Worked substitutions in an antibody against a sporulation protein

The target is a sporulation protein from Erysipelotrichaceae, or possibly one domain of it. An antibody Fv is modelled against a site made mostly of strands, with a few loop residues.

Target sequence: MLSIENNKIMMEHYTELVSVTSSFVSVRFKDYKLHVSGKDLKILALEATEIYMAGKLESIEFVYEK

Starting design: VH: QVQLVQSGAEVKKPGSSVKVSCKASGGTFRRYIISWVRQAPGQGLEWMGWILIVFDYTNYAQKFQGRVIITADESSNTAYMELNSLKSEDTAVYYCAKILTVPSYGEGFYLHYNLDIWGQGTMVTVSS VL: DIVLTQTPLSLPVSLGDQASISCRSSQSLLYGGSSNSLHWYLQKPGQSPKLLIYKASDRFSGVPDRFSGSGSGTDFTLKISRVEAEDLGVYFCSQNDEDYKITFGAGTKLELK

In silico complex, binder last:
């Protein structure tokens, strides 16, 4: 589950936080990775199954696993 | 059960620095946000700053900006608070506390930062 | 910085009394028109603070229902319906702002007459 509103991003049911920088966040889900690109990206909360982040979004890419 | 255990009391001279440790047990340390709060004798609580450990991201109270350094070491499950250029008014009990993040939804989400688990406190005395 | 003003600073009571503590914020804490980022802590003598109430009115786990929080925006109240001896200590309100900075009120000491 992905929710985006007012420069805030919530991701639900993630399995792994792969990488985090101020310009790029990669998150693994069951069947894909989500690549978030932007500026001033930051994680506001990291829960067991939920990620809350904010920043200036530029792109979101769904990368499906083979 | 998450627990926070702090380093022992310290006596320091004016102009020196102190570094207080806060060791976490239980849970997943890299997910934590560890906050530092102090309390001068007979006084109220004063927030100093927090660290979001996984991102190595800090937020400091304006009053302490430039004097406080908050760090964490994931390999030892330990957070640290270093306060520089100590003065007698820095005499206080220093607490670490874990933030409990509670979301609310409306136009997007809003996070509420609550301090649900506190260390036992570390007395720092600054005297000549 | 958001300033929280607690009144009274000292509240003498008898056991069994109702107690009421006020916290006023310098800015609205009602974010998104739906939730208040105002929290209450109790510090008993010689102990670390403990979370009582979050989001103005939600009781933290294990907190007795004689504690209730109310209010919205800038004005908040903590009530204790029947004060017990274990309720004595200093009550602090706290807030986080939208930049996730935290401030505390000065505290209200609940003490026996």
């Amino acid at each position: 589950m992905l929710s985006i509103e007012n420069n805030k991003i919530m991701m639900e049911h993630y399995t792994e936080l792969v990488s985090v920088t101020s310009s790029f966040v990669s998150v693994r889900f069951k069947d894909y990775k989500l690549h978030v690109s932007g500026k001033d990206l930051k994680i506001l909360a990291l829960e067991a199954t939920e990620i809350y982040m904010a920043g200036k979004l530029e792109s979101i890419e769904f990368v499906y696993e083979k | 059960q998450v627990q926070l255990v702090q380093s022992g009391a310290e006596v320091k001279k004016p102009g020196s620095s102190v570094k207080v440790s806060c060791k976490a047990s239980g849970g997943t340390f890299r997910r934590y946000i560890i906050s530092w709060v102090r309390q001068a004798p007979g006084q109220g609580l004063e927030w100093m700053g927090w660290i979001l450990i996984v991102f190595d991201y800090t937020n400091y109270a304006q009053k302490f900006q430039g004097r406080v350094i908050i760090t964490a070491d994931e390999s030892s499950n330990t957070a640290y608070m270093e306060l520089n250029s100590l003065k007698s008014e820095d005499t206080a009990v220093y607490y670490c506390a874990k933030i409990l993040t509670v979301p609310s939804y409306g136009e997007g989400f809003y996070l509420h930062y609550n301090l649900d688990i506190w260390g036992q406190g570390t007395m720092v005395t600054v005297s000549s | 910085d958001i300033v929280l003003t607690q009144t009274p600073l000292s509240l003498p009571v008898s056991l069994g009394d109702q107690a009421s503590i006020s916290c006023r914020s310098s800015q609205s804490l009602l974010y998104g028109g739906s939730s208040n980022s105002l929290h209450w802590y109790l510090q008993k003598p010689g102990q670390s603070p403990k979370l009582l109430i979050y989001k103005a009115s939600d009781r933290f786990s294990g907190v007795p229902d004689r504690f209730s929080g109310s209010g919205s925006g800038t004005d908040f109240t903590l009530k204790i319906s029947r004060v017990e001896a274990e309720d004595l200590g200093v009550y602090f309100c706290s807030q986080n702002d939208e930049d996730y900075k935290i401030t505390f009120g000065a505290g209200t000491k609940l003490e026996l007459k």

Numbering is sequential along each chain. Antibody residues are marked VH or VL, and all others are the target's. The structures are predictions, and every binding outcome is computed from them rather than measured. Each variant is made from the current lead, initially the starting design, and compared with it.

1. What follows from VH Ile33 to Leu, VH Thr101 to Arg and VL Tyr100 to Trp? Prediction: weaker binding, with no reliable pose. In the lead, VH Thr101 rests against Ala45, VL Tyr100 meets Leu44, and VH Ile33 only grazes Leu44. The larger arginine and tryptophan may crowd this patch, but neither is tested alone.

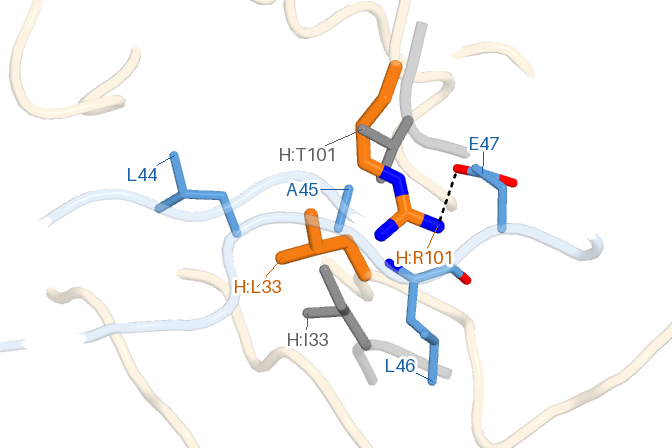
VH Thr101 to Arg and VH Ile33 to Leu near target Leu44 to Glu47, with old side chains gray, new ones orange and target residues blue. In every panel, a dashed line is a polar contact in that particular model; the text follows the consensus of the predictions, so the two can differ.

2. How do VH Phe55 to Leu, VH Gly108 to Asn and VH Phe109 to Tyr fare? Prediction: modelled binding is reduced, and the complex becomes uncertain. VH Phe55 touches Val20 and Thr21. The backbones of VH Gly108 and VH Phe109 hydrogen-bond to Glu5 and Lys8, and the latter's ring lies among Lys8, Ile9, Met10, Leu44 and Tyr52. An added hydroxyl may suit that largely nonpolar setting poorly, though any of the three could be responsible.

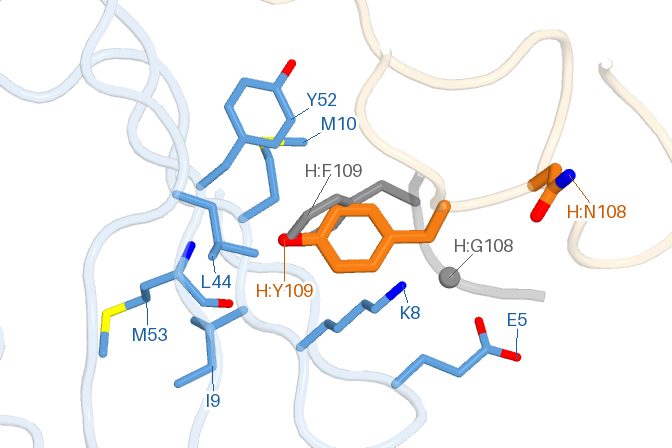
VH Phe109 to Tyr and VH Gly108 to Asn, laid onto the lead's pose near Glu5, Lys8 and Tyr52.

3. What about VH Ile33 to Glu, VH Tyr57 to Gln and VH Pro103 to Leu? Prediction: binding is weaker, and no dependable pose emerges. VH Tyr57 contacts Lys42 and VH Pro103 contacts Tyr52 in the lead. Losing proline could loosen CDR-H3, and a charge near Leu44 could be costly, but these effects cannot be separated.

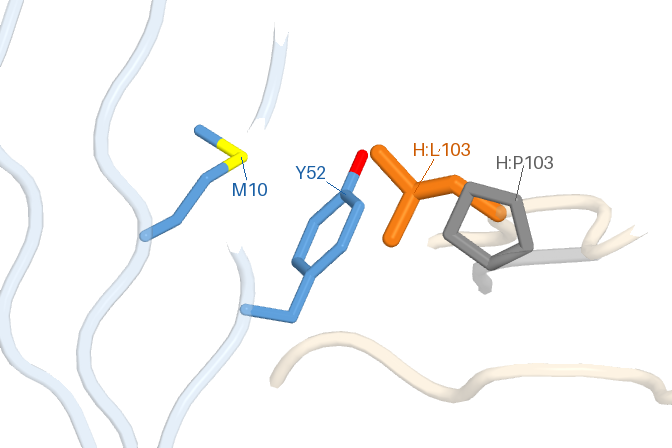
VH Pro103 to Leu beside Met10 and Tyr52.

4. What does VH Tyr57 to Gln do alone? Prediction: it reduces predicted binding. The antibody can no longer be placed with confidence, which suggests that this lead depends on the aromatic ring lying against Lys42.

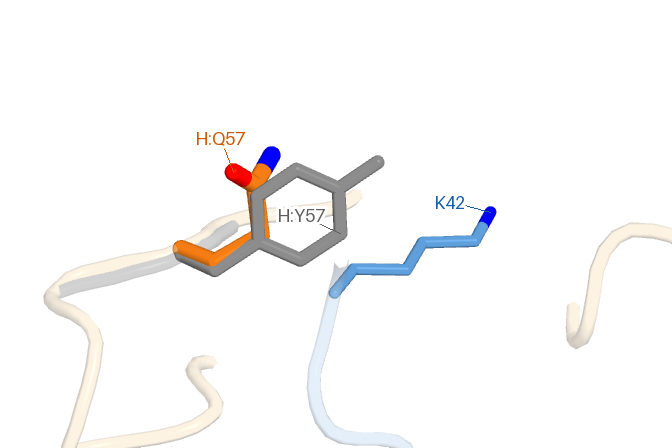
VH Tyr57 to Gln, laid onto the lead's pose beside Lys42.

5. Does VH Tyr105 to Trp change anything? Prediction: binding is essentially unchanged. The tyrosine touches and hydrogen-bonds to Tyr52, whereas the larger indole reaches Met10 instead. The exchange appears about even, and the starting design remains the lead.

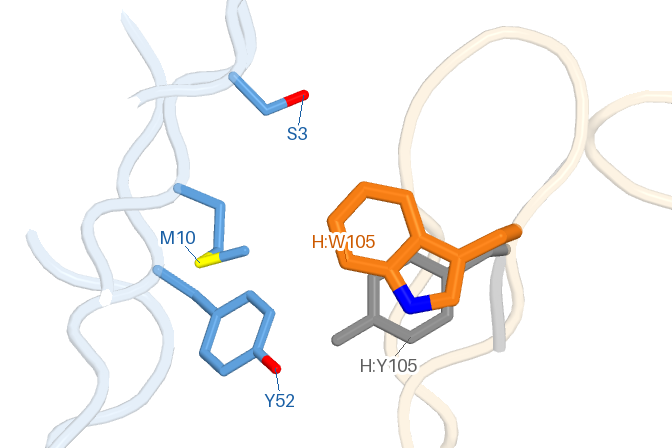
VH Tyr105 to Trp near Ser3, Met10 and Tyr52.

6. What comes of VH Leu52 to Ile, VH Thr101 to Arg and VH Tyr105 to Phe? Prediction: the expected binding is weaker, without a trustworthy pose. Isoleucine reshapes a side chain that meets Ile43, and phenylalanine lacks the hydroxyl for bonding to Tyr52. Arginine near Ala45 recurs from variant 1, making it a suspect without isolating it.

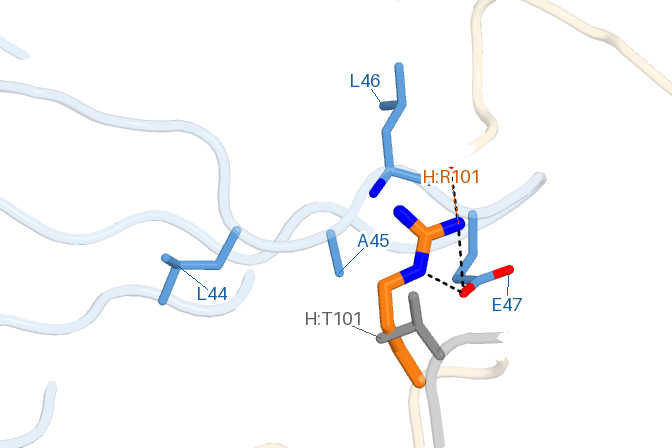
VH Thr101 to Arg near Leu44, Ala45, Leu46 and Glu47.

7. How does the model respond to VH Gly108 to Tyr, VH Phe109 to Asn and VL Tyr100 to Glu? Prediction: binding is reduced, and the placement is uncertain. Two rings that contact Leu44 become smaller polar groups, while the glycine bonded to Glu5 gains bulk. Lost nonpolar contact is one plausible cause.

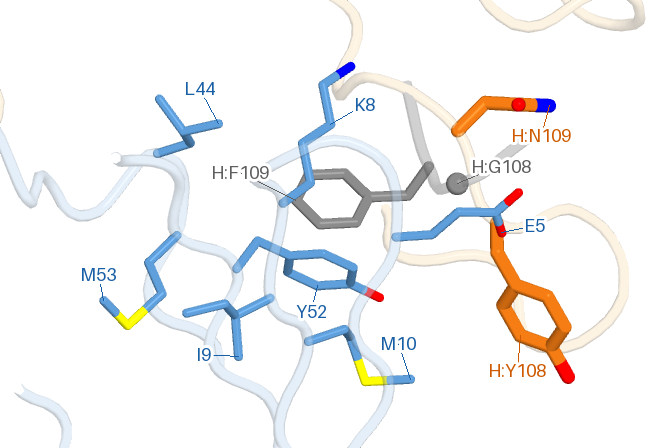
VH Phe109 to Asn and VH Gly108 to Tyr, laid onto the lead's pose near Glu5, Met10 and Leu44.

8. What is the effect of VH Arg31 to Gln, VH Phe55 to Tyr and VL Tyr100 to Ile? Prediction: weaker binding, with no convincing complex. The original residues meet three patches: Leu46 and Ala48, Val20 and Thr21, and Leu44, respectively. The contacts do not reveal which change matters.

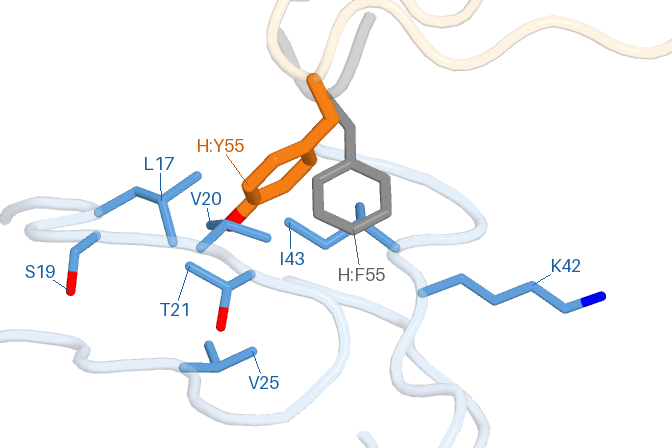
VH Phe55 to Tyr, laid onto the lead's pose near Val20, Thr21 and Ile43.

9. What if VH Tyr105 to Trp is joined by VH Asn114 to Ala and VL Gly32 to Ser? Prediction: modelled binding stays about level, so the lead stands. The tryptophan again trades Tyr52 for Met10. The other two positions make no lasting target contact before or after, which fits their apparent neutrality.

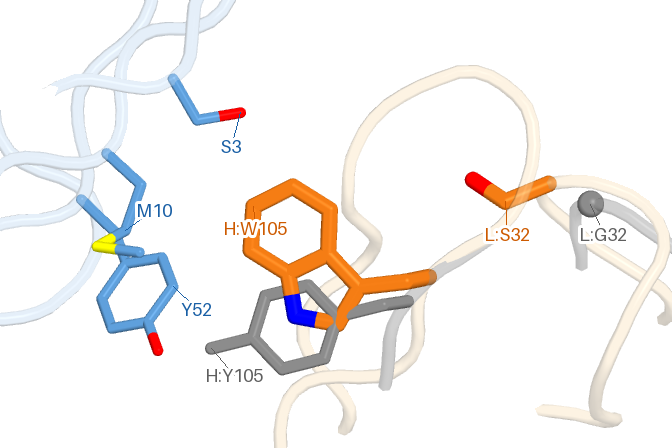
VH Tyr105 to Trp and VL Gly32 to Ser, with Ser3, Met10 and Tyr52.

10. Where do VH Phe109 to Ile, VH Leu111 to Ile and VH Leu115 to Phe take the design? Prediction: binding is reduced, and the pose is unresolved. VH Leu111 contacts Leu44 and Tyr52, while VH Leu115 has no regular target partner. Isoleucine may be too small to replace the widely connected ring of VH Phe109, though it is not isolated here.

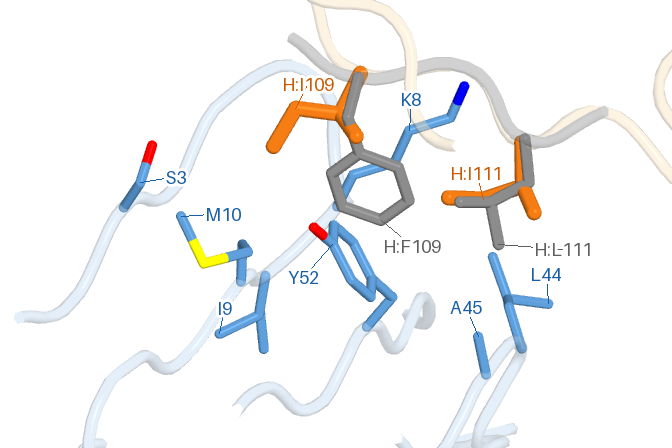
VH Phe109 to Ile and VH Leu111 to Ile, laid onto the lead's pose near Met10, Leu44 and Tyr52.

11. What happens with VH Tyr105 to Trp, VH Phe109 to Trp and VH Leu111 to Ile? Prediction: binding is stronger, and this becomes the current lead. VH Trp109 keeps the backbone bond to Lys8 and exchanges Met10 for Met53, while VH Trp105 covers both Met10 and Tyr52. VH Ile111 shifts from Leu44 to Ala45, retaining Tyr52. Elsewhere, VH Arg31 bonds to Tyr14 but leaves Ala48, VH Val54 leaves Leu46, and VH Gly108 loses its Glu5 bond. Since VH Trp105 alone is neutral, the gain probably needs one or both of its companions, perhaps through fuller nonpolar coverage.

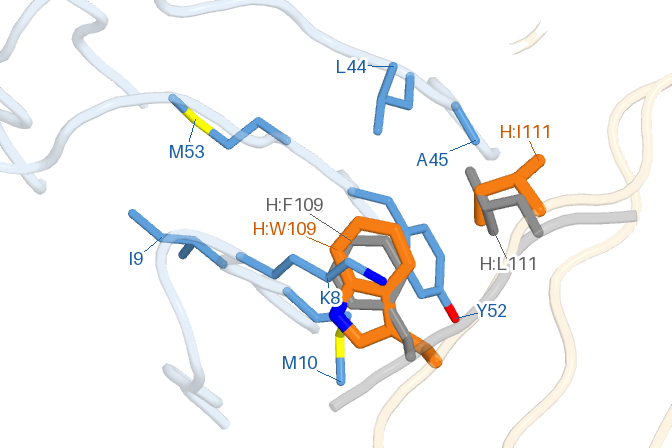
VH Phe109 to Trp and VH Leu111 to Ile among Met10, Ala45, Tyr52 and Met53.

12. How does VH Trp109 to Ile compare? Prediction: binding is far weaker, with no credible pose. The indole spans Lys8, Ile9, Leu44, Tyr52 and Met53. Isoleucine is also hydrophobic, so this single substitution suggests that size and a flat aromatic surface matter.

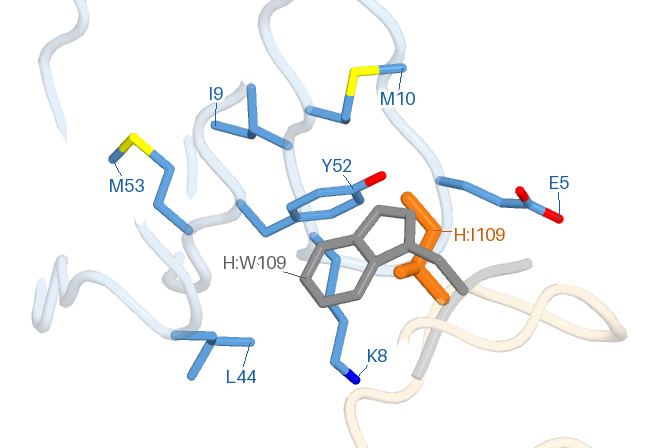
VH Trp109 to Ile near Lys8, Ile9, Leu44, Tyr52 and Met53.

13. What results from VH Pro103 to Gly, VH Trp109 to Phe and VH Ile111 to Leu? Prediction: computed binding is greatly reduced, and the pose is lost. The two reversions make this variant 5, which keeps its pose, plus the glycine. That implicates the loss of proline, which touches Glu47 and Tyr52 in the lead and probably stiffens the loop.

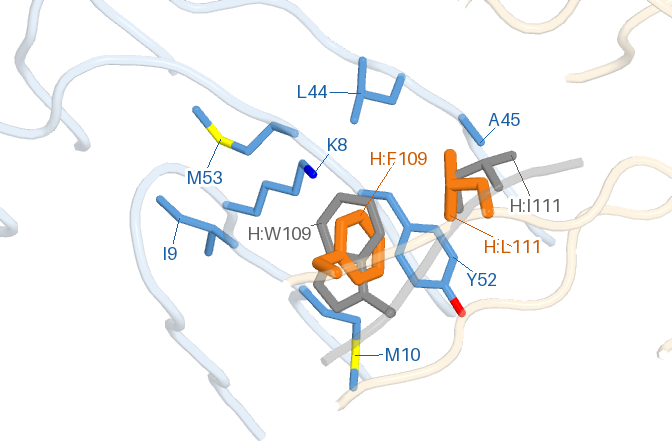
VH Trp109 to Phe and VH Ile111 to Leu near Leu44, Ala45 and Tyr52.

14. What does VL Tyr100 to Phe do? Prediction: much weaker binding, with the antibody's position uncertain. Only a hydroxyl is removed, and the tyrosine contacts Leu44 without a hydrogen bond to the target. The contacts do not explain so large a loss.

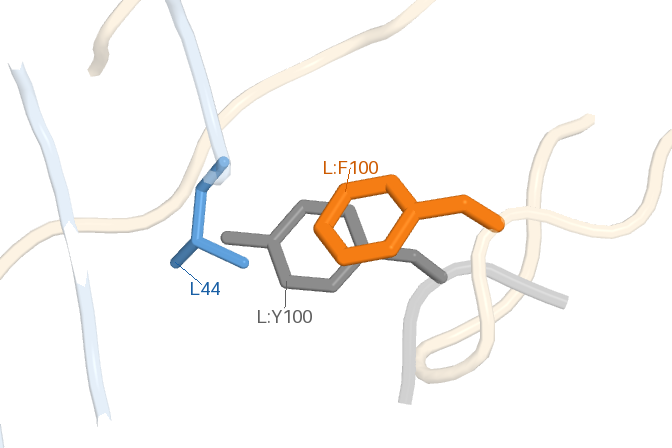
VL Tyr100 to Phe beside Leu44.

15. How do VH Trp105 to Phe, VH Trp109 to Phe and VH Ile111 to Leu perform? Prediction: binding is reduced, although a pose persists. VH Phe105 touches only Tyr52, VH Phe109 returns from Met53 to Met10, and VH Leu111 from Ala45 to Leu44. The starting contacts with Ala48, Leu46 and Glu5 return as the Tyr14 bond goes. Together, the smaller rings and leucine seem to cover this surface less well.

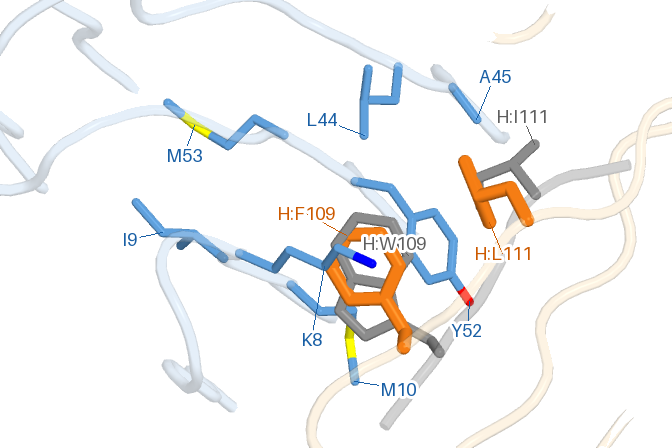
VH Trp109 to Phe and VH Ile111 to Leu among Met10, Leu44, Tyr52 and Met53.

16. What is the outcome of VH Phe55 to Gln? Prediction: binding is greatly improved, giving a new lead. In the previous lead, the ring lies against Val20, Thr21, Leu41, Lys42 and Ile43. Glutamine keeps Val20 and hydrogen-bonds to the backbones of Leu41 and Ile43. Its amide probably satisfies backbone groups that a ring can only cover. VH Trp109 also gains contact with Met10, and VH Tyr113 with Leu44.

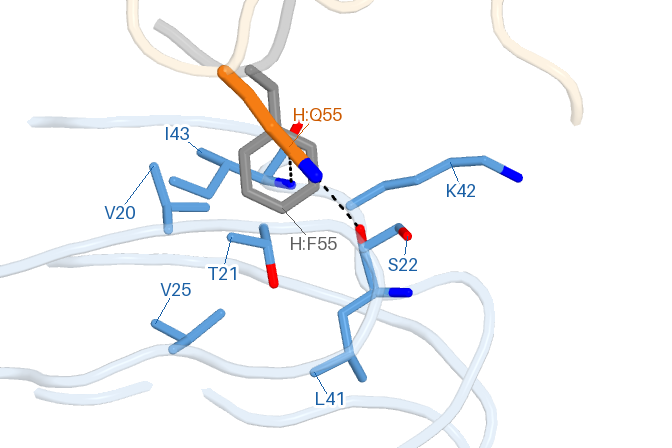
VH Phe55 to Gln near Val20, Thr21, Leu41 and Ile43.

17. And VH Tyr113 to Arg? Prediction: the modelled binding is far weaker, and no reliable pose remains. The tyrosine both rests against Leu44 and bonds to its backbone. Arginine can donate hydrogen bonds, but a flexible, charged chain apparently cannot replace a rigid ring here.

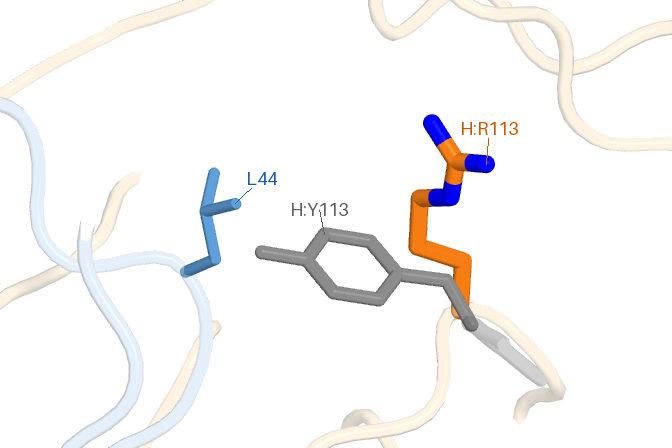
VH Tyr113 to Arg, laid onto the lead's pose beside Leu44.

18. What follows from VH Arg31 to His, VH Tyr57 to Gln and VH Asn114 to Ala? Prediction: binding is improved, and the variant takes the lead. VH His31 keeps Leu46 but gives up arginine's bonds to Tyr14 and the Glu47 backbone. VH Gln57 keeps Lys42 and adds a bond to the Ile43 backbone, while VH Ala114 makes no steady contact. VH Gln55 gains a bond to the Thr21 backbone, and VH Tyr113 loses its nonpolar contact with Leu44. No substitution earns sole credit. Given variant 4, VH Gln57 seems to depend on its surroundings, perhaps on VH Gln55.

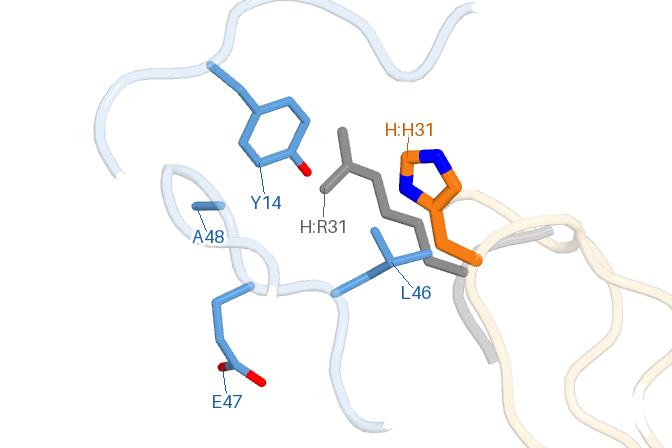
VH Arg31 to His near Tyr14, Leu46, Glu47 and Ala48.

Variant 18 is the best design overall, with a confidently modelled interface and far stronger predicted binding than the start. It carries VH His31, Gln55, Gln57, Trp105, Trp109, Ile111 and Ala114, with VL unchanged.

Final design: VH: QVQLVQSGAEVKKPGSSVKVSCKASGGTFRHYIISWVRQAPGQGLEWMGWILIVQDQTNYAQKFQGRVIITADESSNTAYMELNSLKSEDTAVYYCAKILTVPSWGEGWYIHYALDIWGQGTMVTVSS VL: DIVLTQTPLSLPVSLGDQASISCRSSQSLLYGGSSNSLHWYLQKPGQSPKLLIYKASDRFSGVPDRFSGSGSGTDFTLKISRVEAEDLGVYFCSQNDEDYKITFGAGTKLELK

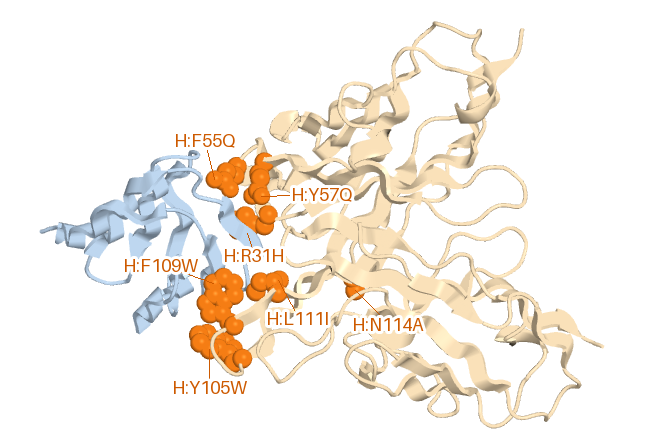
The final complex, with the target pale blue, the binder pale orange and side chains that differ from the start as orange spheres.

The predictions favor two kinds of chemistry against this target. Around Met10, Leu44, Ala45, Tyr52 and Met53, they favor broad nonpolar coverage from CDR-H3: a large aromatic at VH 109, best as tryptophan alongside VH Trp105 and VH Ile111, with VH Pro103 probably holding the loop's shape. Along the backbone of Thr21, Leu41 and Ile43, they favor amides from CDR-H2, most clearly VH Gln55, joined by VH Gln57 in the final combination.

They also favor keeping VH Tyr113 and VL Tyr100 at Leu44. Avoid isoleucine at VH 109, glycine at VH 103, arginine at VH 113, phenylalanine at VL 100, and VH Gln57 alone on the starting design. Arginine at VH 101 is also suspect, though only from combined substitutions.